# An antibody Fv against an archaeal riboflavin kinase

The surface this antibody covers is a patchwork of loops, helical turns and strand edges, where arginines lie beside aromatic side chains. It belongs to a riboflavin kinase from unclassified Candidatus Altiarchaeales. All structures and outcomes here are computed by a structural model, so they are plausible but untested by experiment.

Target sequence: MGVKIKGVVIPGFNRGAGYVRAYRDKFKDKLGFEPFEGTLNIKLEEGDMEKVKQKISVNIGGFERDGREFGGVGCVPVRVEGIDCCAILPEKSRHKDVVEIIHPFNLSEKLGLRNGDMVEINL

Starting Fv: VH: QVQLVQSGAEVKKPGASVKLSCKASGFTFDDYDISWVRQAPGQGLEWMGEIFNDYGVPNYAQKFQGRVTITADTSTSTAYMELSSLRSEDTAVYYCAREYEGIDDENVYSLIRYFDSWGQGTLVTVSS VL: DIQMTQSPSSLSASVGDKVTITCHASQGNNSLLAWYQQKPGKAPKPLIYATSKLQSGVPSRFSGGGSGADYTLTISSLQPEDFATYYCQQSSSTTWTFGQGTKVEIK

A model of the two together, with the target as the first chain:
């Protein structure tokens, strides 16, 4: 029985696809799957991000590629609508209380989620 | 004050390359992304591409894929755009612009995306 | 990609006139619309963001509206400093797109 939190689906920022693309090989190596180039973005209630951070079980260390430094990423196995996924927590996040979720499929499309929909995340 | 200060005008021959700079001040460079937009004489605005400053990943408009390279140096808060294989139709003013990204809570969590600050522009003239 | 068409492409008006510019988007699911003002030899200046919200320092004679595919920029009483070219803009998940522009000229 894991921790359950709720959040609201928000629009993807164009950056999600680029971010996943930049870290693709690291995600494949550490998580065992190639993610869809995009993220499901969920705005959490105040304080719930700390619960997610406490469940980090995979860490991707920072690395250098083509002369550019990339930050580390914490990864949390989660379940959304019965689907096993991974929440990612970049070391330097721009969006307070927003969690980004990756999966091999486009989750929002597969689950029929629209912006403003409430979802439950099982940690 | 948010400022984007661009490098000076360039005159180039067809087939050459040009590399323009855009120095940012008044904000945390890594917290924002930078776009490049050009405008040929008497024409409208044309988006060329962007750089995601925190990850160093560019995203290019399809028209410019293969000729444009957009980079950033976070230690100097400077974005760069290089355009190769120049043609006369590349004569334009080139702008850098800071991207704003946000969510409009008042409107069904709608996405706010626009350019909230612009550089002064750099004229690139390509002539024989 | 979004195709954005402004109407009219140009117009002539007098100081004090009410001016309305429209912007039509070819698809939905875009970001909220923004408007820019550009004077000759100058960079574009943000005017309106999130469809109807005025950028700081923009006079209240400017207003924006619309939804879905159709948007408007209105200048309630045109002033001498308002003669410029106006652009609408949205983004999709991968691209940023401007309208072709509307030039507002003195009659």
């Amino acid at each position: 029985m894991g921790v359950k939190i709720k959040g609201v689906v928000i629009p993807g920022f164009n950056r999600g696809a680029g971010y996943v693309r930049a870290y693709r090989d690291k995600f494949k190596d550490k998580l065992g799957f190639e993610p869809f180039e995009g993220t499901l973005n969920i705005k959490l209630e105040e304080g719930d991000m700390e619960k997610v951070k406490q469940k980090i079980s995979v860490n991707i260390g920072g690395f250098e590629r083509d002369g550019r430094e990339f930050g580390g990423v914490g990864c949390v196995p989660v379940r959304v609508e019965g689907i096993d996924c991974c929440a990612i927590l970049p070391e330097k996040s721009r969006h307070k209380d927003v969690v980004e979720i990756i999966h091999p499929f486009n989750l929002s499309e597969k689950l029929g989620l629209r912006n403003g929909d409430m979802v439950e995340i099982n940690l | 004050q948010v400022q984007l200060v661009q490098s000076g005008a360039e005159v180039k021959k067809p087939g050459a390359s040009v590399k323009l700079s855009c120095k940012a001040s008044g904000f945390t460079f890594d917290d924002y992304d930078i776009s490049w937009v050009r405008q040929a004489p008497g024409q409208g605005l044309e988006w060329m591409g962007e750089i995601f400053n925190d990850y160093g990943v560019p995203n290019y408009a399809q028209k410019f894929q293969g000729r444009v390279t957009i980079t950033a140096d976070t230690s100097t808060s400077t974005a760069y755009m290089e355009l190769s294989s120049l043609r006369s139709e590349d004569t334009a003013v080139y702008y850098c612009a800071r991207e704003y990204e946000g969510i409009d809570d008042e409107n069904v969590y709608s996405l706010i995306r626009y350019f909230d600050s612009w550089g002064q522009g750099t004229l690139v003239t390509v002539s024989s | 990609d979004i195709q954005m068409t402004q109407s009219p492409s140009s117009l002539s008006a007098s100081v004090g006139d009410k001016v309305t510019i429209t912007c039509h988007a070819s698809q939905g699911n875009n970001s909220l619309l923004a408007w820019y003002q550009q004077k000759p030899g100058k960079a574009p200046k943000p005017l309106i963001y999130a469809t109807s919200k005025l950028q700081s320092g923009v006079p209240s004679r400017f207003s924006g509206g619309g939804s879905g595919a159709d948007y408007t920029l209105t200048i309630s009483s045109l002033q001498p400093e308002d003669f410029a070219t106006y652009y609408c803009q949205q983004s999709s998940s991968t691209t940023w797109t401007f309208g072709q522009g509307t030039k507002v000229e003195i009659k």

Binder residues carry HC (heavy chain) or LC (light chain) and are numbered sequentially along each chain. Residues without a prefix belong to the target. Each step mutates the current lead, which at first is the starting Fv.

## HC D54E + HC Y55T + HC E101I

In CDR-H2, HC D54 forms salt bridges with R15 and R94, and HC Y55 rests against R15 and Y19. In CDR-H3, HC E101 lies against F13. Would this triple variant be preferred over the current lead?

No, the lead is predicted to bind far better. The variant cannot be placed reliably on the target, and the blame cannot be divided among its mutations.

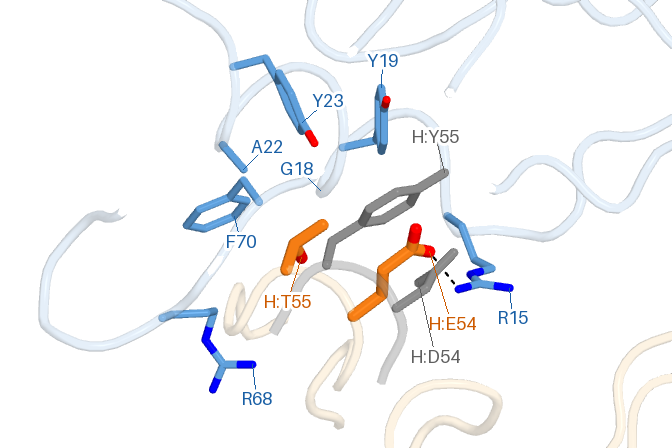
HC Y55T and HC D54E near R15, Y19 and F70, with old side chains gray, new ones orange and target residues blue. The close-ups each come from a single predicted structure, whose polar contacts are dashed; the text goes by what most predictions agree on, which may be fewer bonds.

## HC Y55G

This mutation removes the ring that touches R15 and Y19. Is it beneficial, detrimental or neutral?

Strongly detrimental, by prediction. No dependable binding mode emerges. Glycine gives up the side-chain contact and may also loosen the loop.

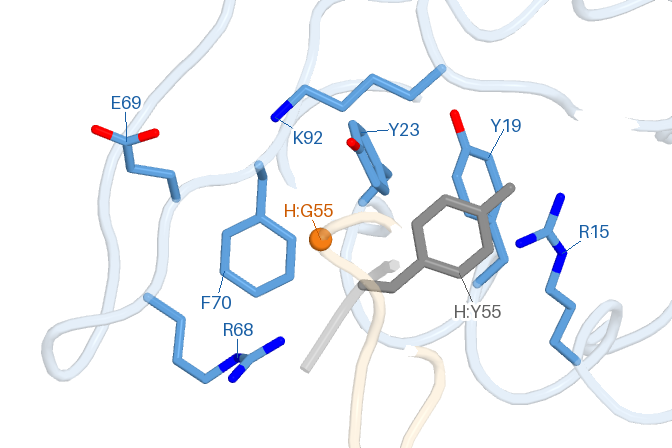
HC Y55G near R15, Y19 and F70.

## HC D33Y + HC G56A + HC Y109F

HC D33, in CDR-H1, pairs with R15 and R94. The HC G56 backbone hydrogen-bonds to R68, and HC Y109, in CDR-H3, covers V8, I10 and G116. Is complex formation favoured or disfavoured?

Heavily disfavoured in the model, which leaves the arrangement uncertain. Losing an acid beside two arginines is a plausible cause, but no mutation is isolated.

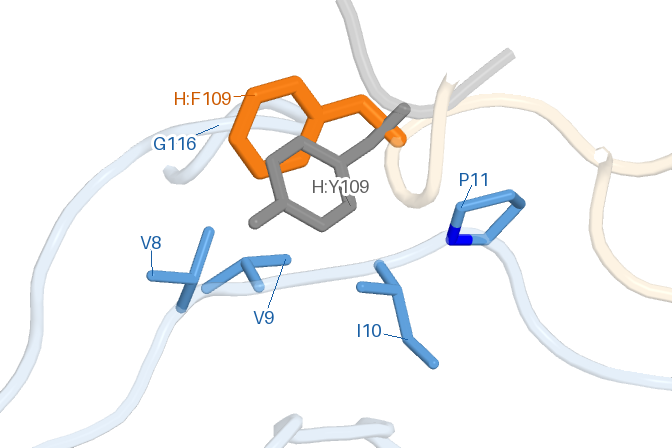
HC Y109F near V8, I10 and G116.

## HC I103P

HC I103, in CDR-H3, nestles against I10 and F13. Would proline engage the target better?

No, the current lead is expected to bind much better, and the variant finds no convincing fit. Proline probably reaches this hydrophobic patch poorly, or bends the loop away.

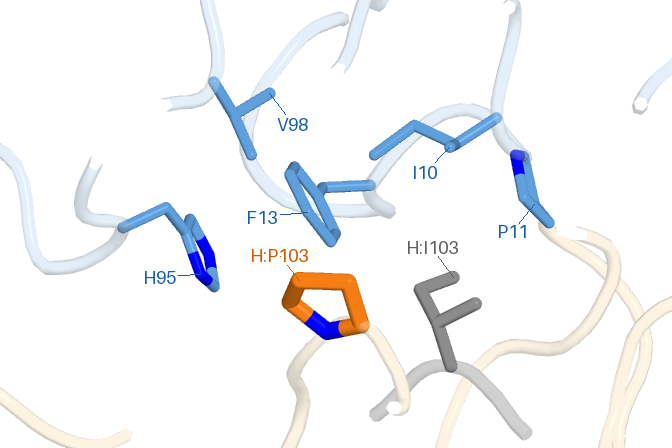
HC I103P near I10 and F13.

## HC Y55I

Here the tyrosine against R15 and Y19 becomes a branched aliphatic residue. Does that help, hurt or change nothing?

It is predicted to help, and the variant becomes the current lead. HC I55 contacts G18, Y19 and F70, suggesting that a compact hydrophobe suits this helical surface better than a long ring.

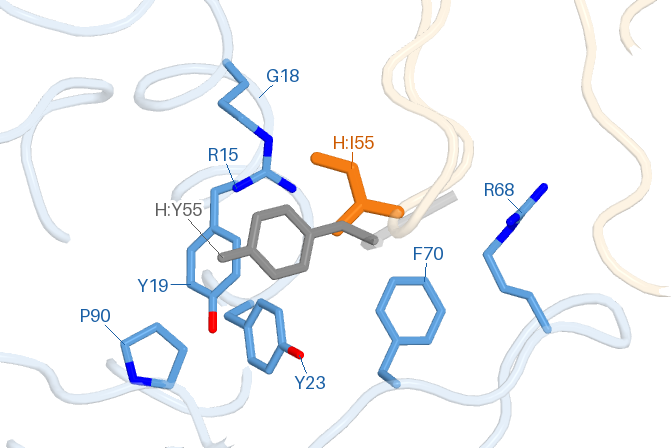
HC Y55I near G18, Y19 and F70.

## HC D54Y + HC I55E

HC D54 bridges R15 and R94, while HC I55 touches G18, Y19 and F70. Do these mutations favour the complex?

No, it is computed to be greatly disfavoured. HC Y54 meets Y19, F70 and K92 and hydrogen-bonds to Y23, while HC E55 touches G18 and pairs with R21. These contacts apparently cannot replace the original salt bridges and hydrophobic fit.

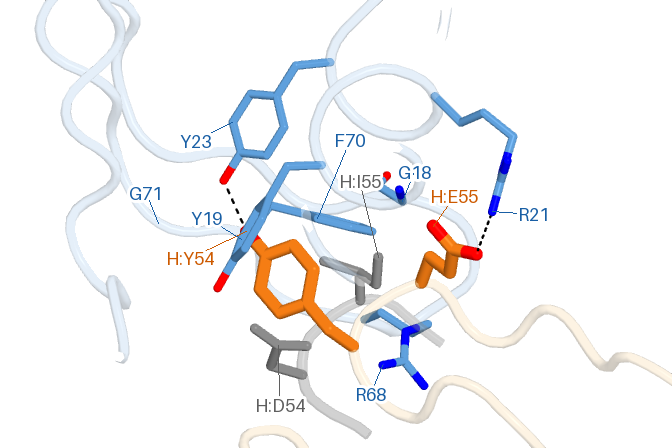
HC D54Y and HC I55E near Y19, R21, Y23 and F70.

## LC T94G

LC T94, in CDR-L3, only grazes N14. Would glycine be preferred?

Yes, it is predicted to bind better and joins the lead. Glycine also just grazes N14, so the contacts do not explain the gain.

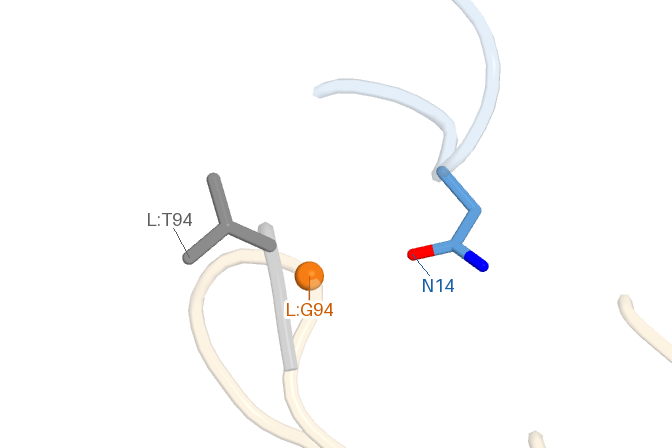
LC T94G near N14.

## HC F52H

HC F52, in CDR-H2, lies against N14 and R15. Is histidine beneficial, detrimental or neutral?

Detrimental, the model says. Histidine keeps both partners, but its smaller, more polar ring may cover them less well.

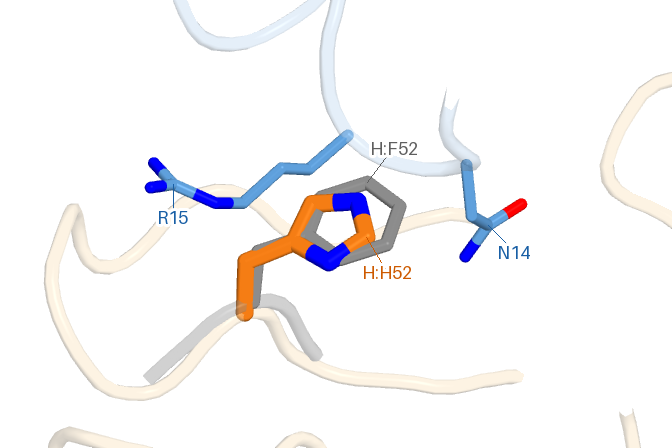
HC F52H near N14 and R15.

## HC E101S

In the current lead, HC E101 touches F13 and hydrogen-bonds to the N14 backbone. Does serine favour or disfavour complex formation?

It is predicted to disfavour it sharply, with no trustworthy placement remaining. Serine is probably too short for either interaction. The isoleucine tried earlier likewise lacks a carboxylate.

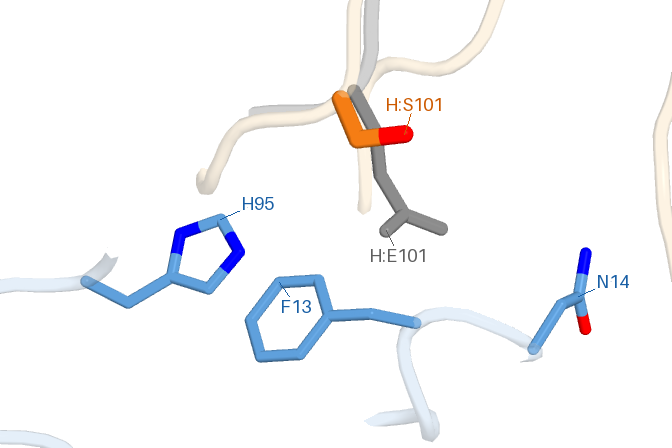
HC E101S near F13, N14 and H95.

## LC T95S

LC T95, in CDR-L3, makes no lasting contact with the target. Would serine be preferred?

No, the two are expected to bind about equally, so the lead stays. Serine makes no lasting contact either, and the lost methyl group seems to matter little.

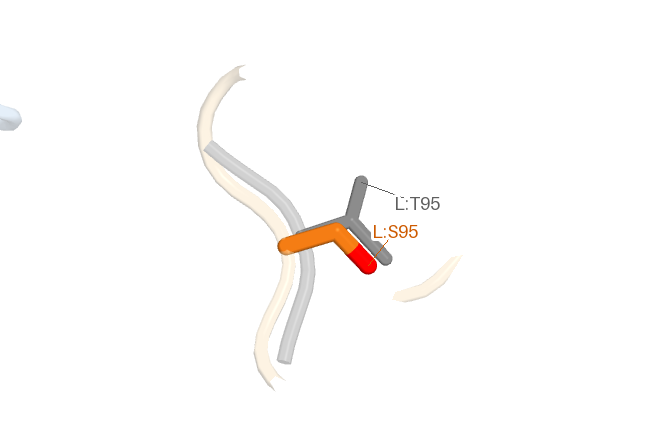
LC T95S, with no target residue near enough to draw.

## HC F52H + LC N30Y

HC F52 rests on N14 and R15, whereas LC N30, in CDR-L1, has no consistent partner. Is the pair of mutations helpful, harmful or neutral?

Very harmful, by prediction. Histidine again touches N14 and R15, and tyrosine finds no stable contact. Since HC F52H alone costs less, LC N30Y seems to add a penalty that the contacts do not explain.

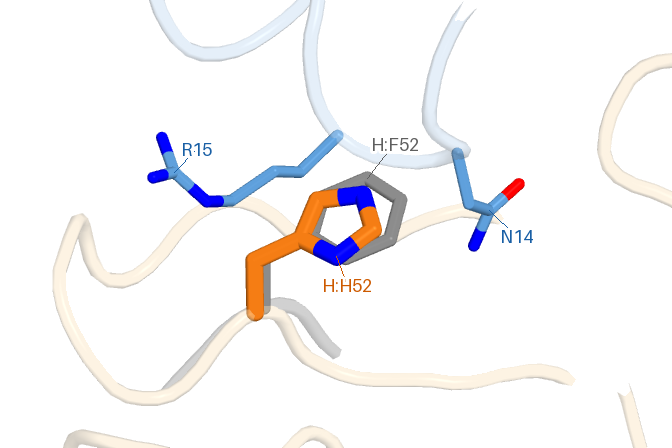
HC F52H beside N14 and R15.

## HC Y109V + HC R113Q

In CDR-H3, HC Y109 now rests only on G116, and HC R113 brushes N14. Is complex formation favoured or disfavoured?

Favoured in the model, and both mutations enter the lead. HC V109 meets N115. N14 gains hydrogen bonds from HC Q113 and LC S91 while losing one with HC E50. A neutral amide may suit N14 better than arginine, though the credit cannot be split.

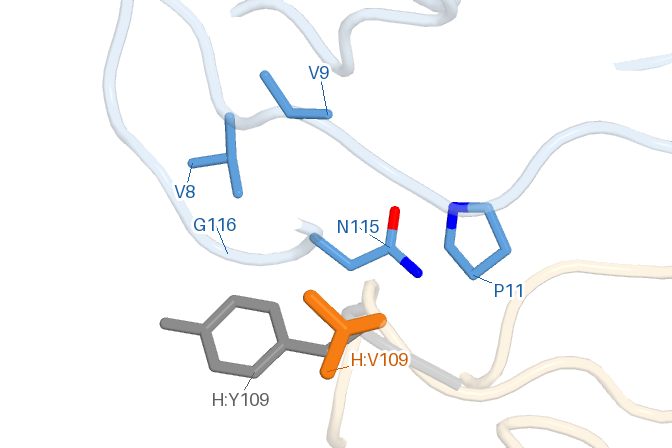
HC Y109V near N115 and G116.

## HC I55Y

HC I55 now contacts G18, Y19, A22 and F70. Would restoring tyrosine be preferred in this background?

No, the current lead is predicted to bind better. Tyrosine touches R15, G18, Y19 and F70 and hydrogen-bonds to the backbones of R15 and Y19. Salt bridges also appear from HC D30 to K92 and from HC D33 to R15. The A22 contact is lost, however, and fit seems to matter more than added polar bonds.

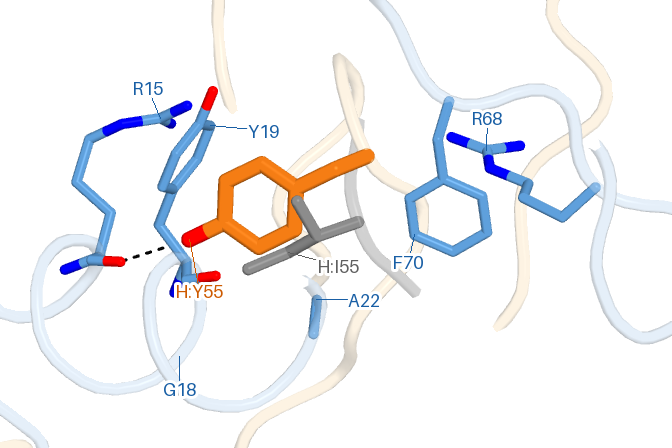
HC I55Y near G18, Y19, A22 and F70.

## HC D30P + HC G56Y + HC V109A

HC D30, in CDR-H1, hydrogen-bonds to R94 through its backbone. HC G56 scarcely reaches R68, and HC V109 touches N115. Are these mutations beneficial, detrimental or neutral?

Beneficial, as computed, and all three are kept. Proline retains the backbone bond, and alanine still meets N115. HC Y56 lies against R68 and F70 and hydrogen-bonds to the E69 backbone, while HC D105 gains a salt bridge with K43. HC I55 loses F70, and HC N53 and HC A72 lose backbone bonds to R68. The new ring may outweigh those losses, but it is not tested alone.

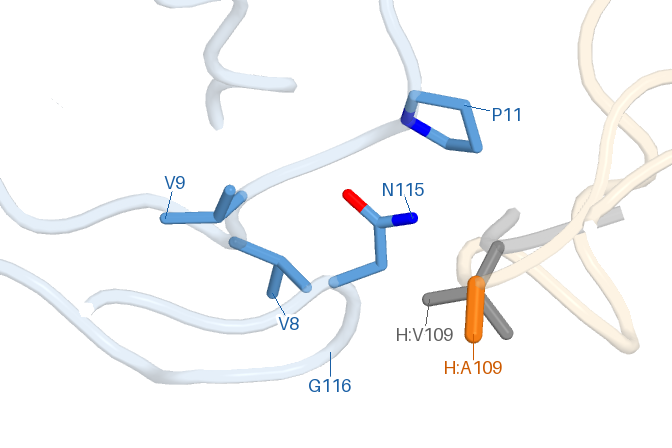
HC V109A near N115 and G116.

## HC N53Y

HC N53, in CDR-H2, now has no persistent target contact. Does tyrosine favour the complex?

No, it is predicted to disfavour it, so the lead stands. Tyrosine only skims R94, while HC D31 loses its backbone bond and HC D54 its salt bridge to that arginine. The bulky ring probably disturbs its neighbours.

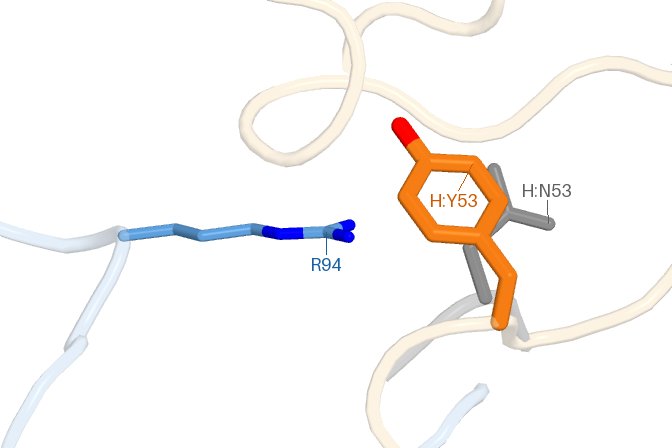
HC N53Y near R94.

## The resulting design

The best design carries HC D30P + HC Y55I + HC G56Y + HC Y109A + HC R113Q + LC T94G. Its modelled interface is confident, and it is predicted to bind far better than the start.

Final Fv: VH: QVQLVQSGAEVKKPGASVKLSCKASGFTFPDYDISWVRQAPGQGLEWMGEIFNDIYVPNYAQKFQGRVTITADTSTSTAYMELSSLRSEDTAVYYCAREYEGIDDENVASLIQYFDSWGQGTLVTVSS VL: DIQMTQSPSSLSASVGDKVTITCHASQGNNSLLAWYQQKPGKAPKPLIYATSKLQSGVPSRFSGGGSGADYTLTISSLQPEDFATYYCQQSSSGTWTFGQGTKVEIK

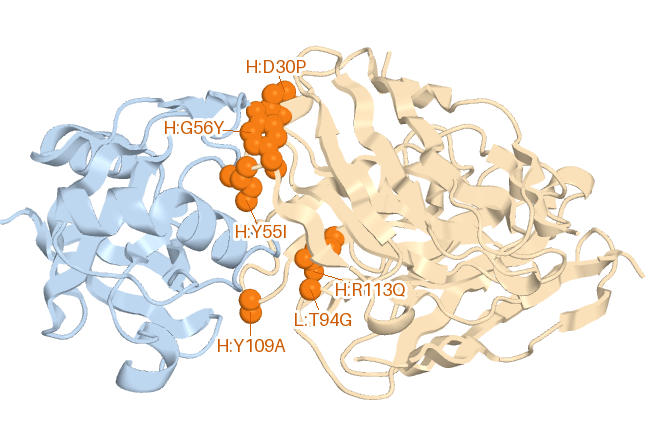
The final complex, with the target pale blue, the binder pale orange and the changed side chains as orange spheres.

## What this target wants

The predictions favour acids facing R15 and R94, supplied by HC D54 and HC D33, with backbone bonds to R94 from HC P30 and HC D31. Around N14 they favour the hydrophobic ring of HC F52, the long carboxylate of HC E101, and neutral hydrogen-bond partners at HC Q113 and LC S91.

Hydrophobic side chains carry much of the rest: HC I55 on G18, Y19 and A22, and HC I103 and HC L111 on the loop from I10 to F13. Tyrosine at HC 56 and a small residue at HC 109 also appear to fit, although both are supported only in combination. LC 94 prefers glycine to threonine for unclear reasons.

The predictions argue against shortening HC E101, putting proline at HC 103, making HC 52 more polar, or placing glycine or tyrosine at HC 55. They also discourage tyrosine at HC 53 and probably LC 30, since a position without direct contacts may still have no room for a ring.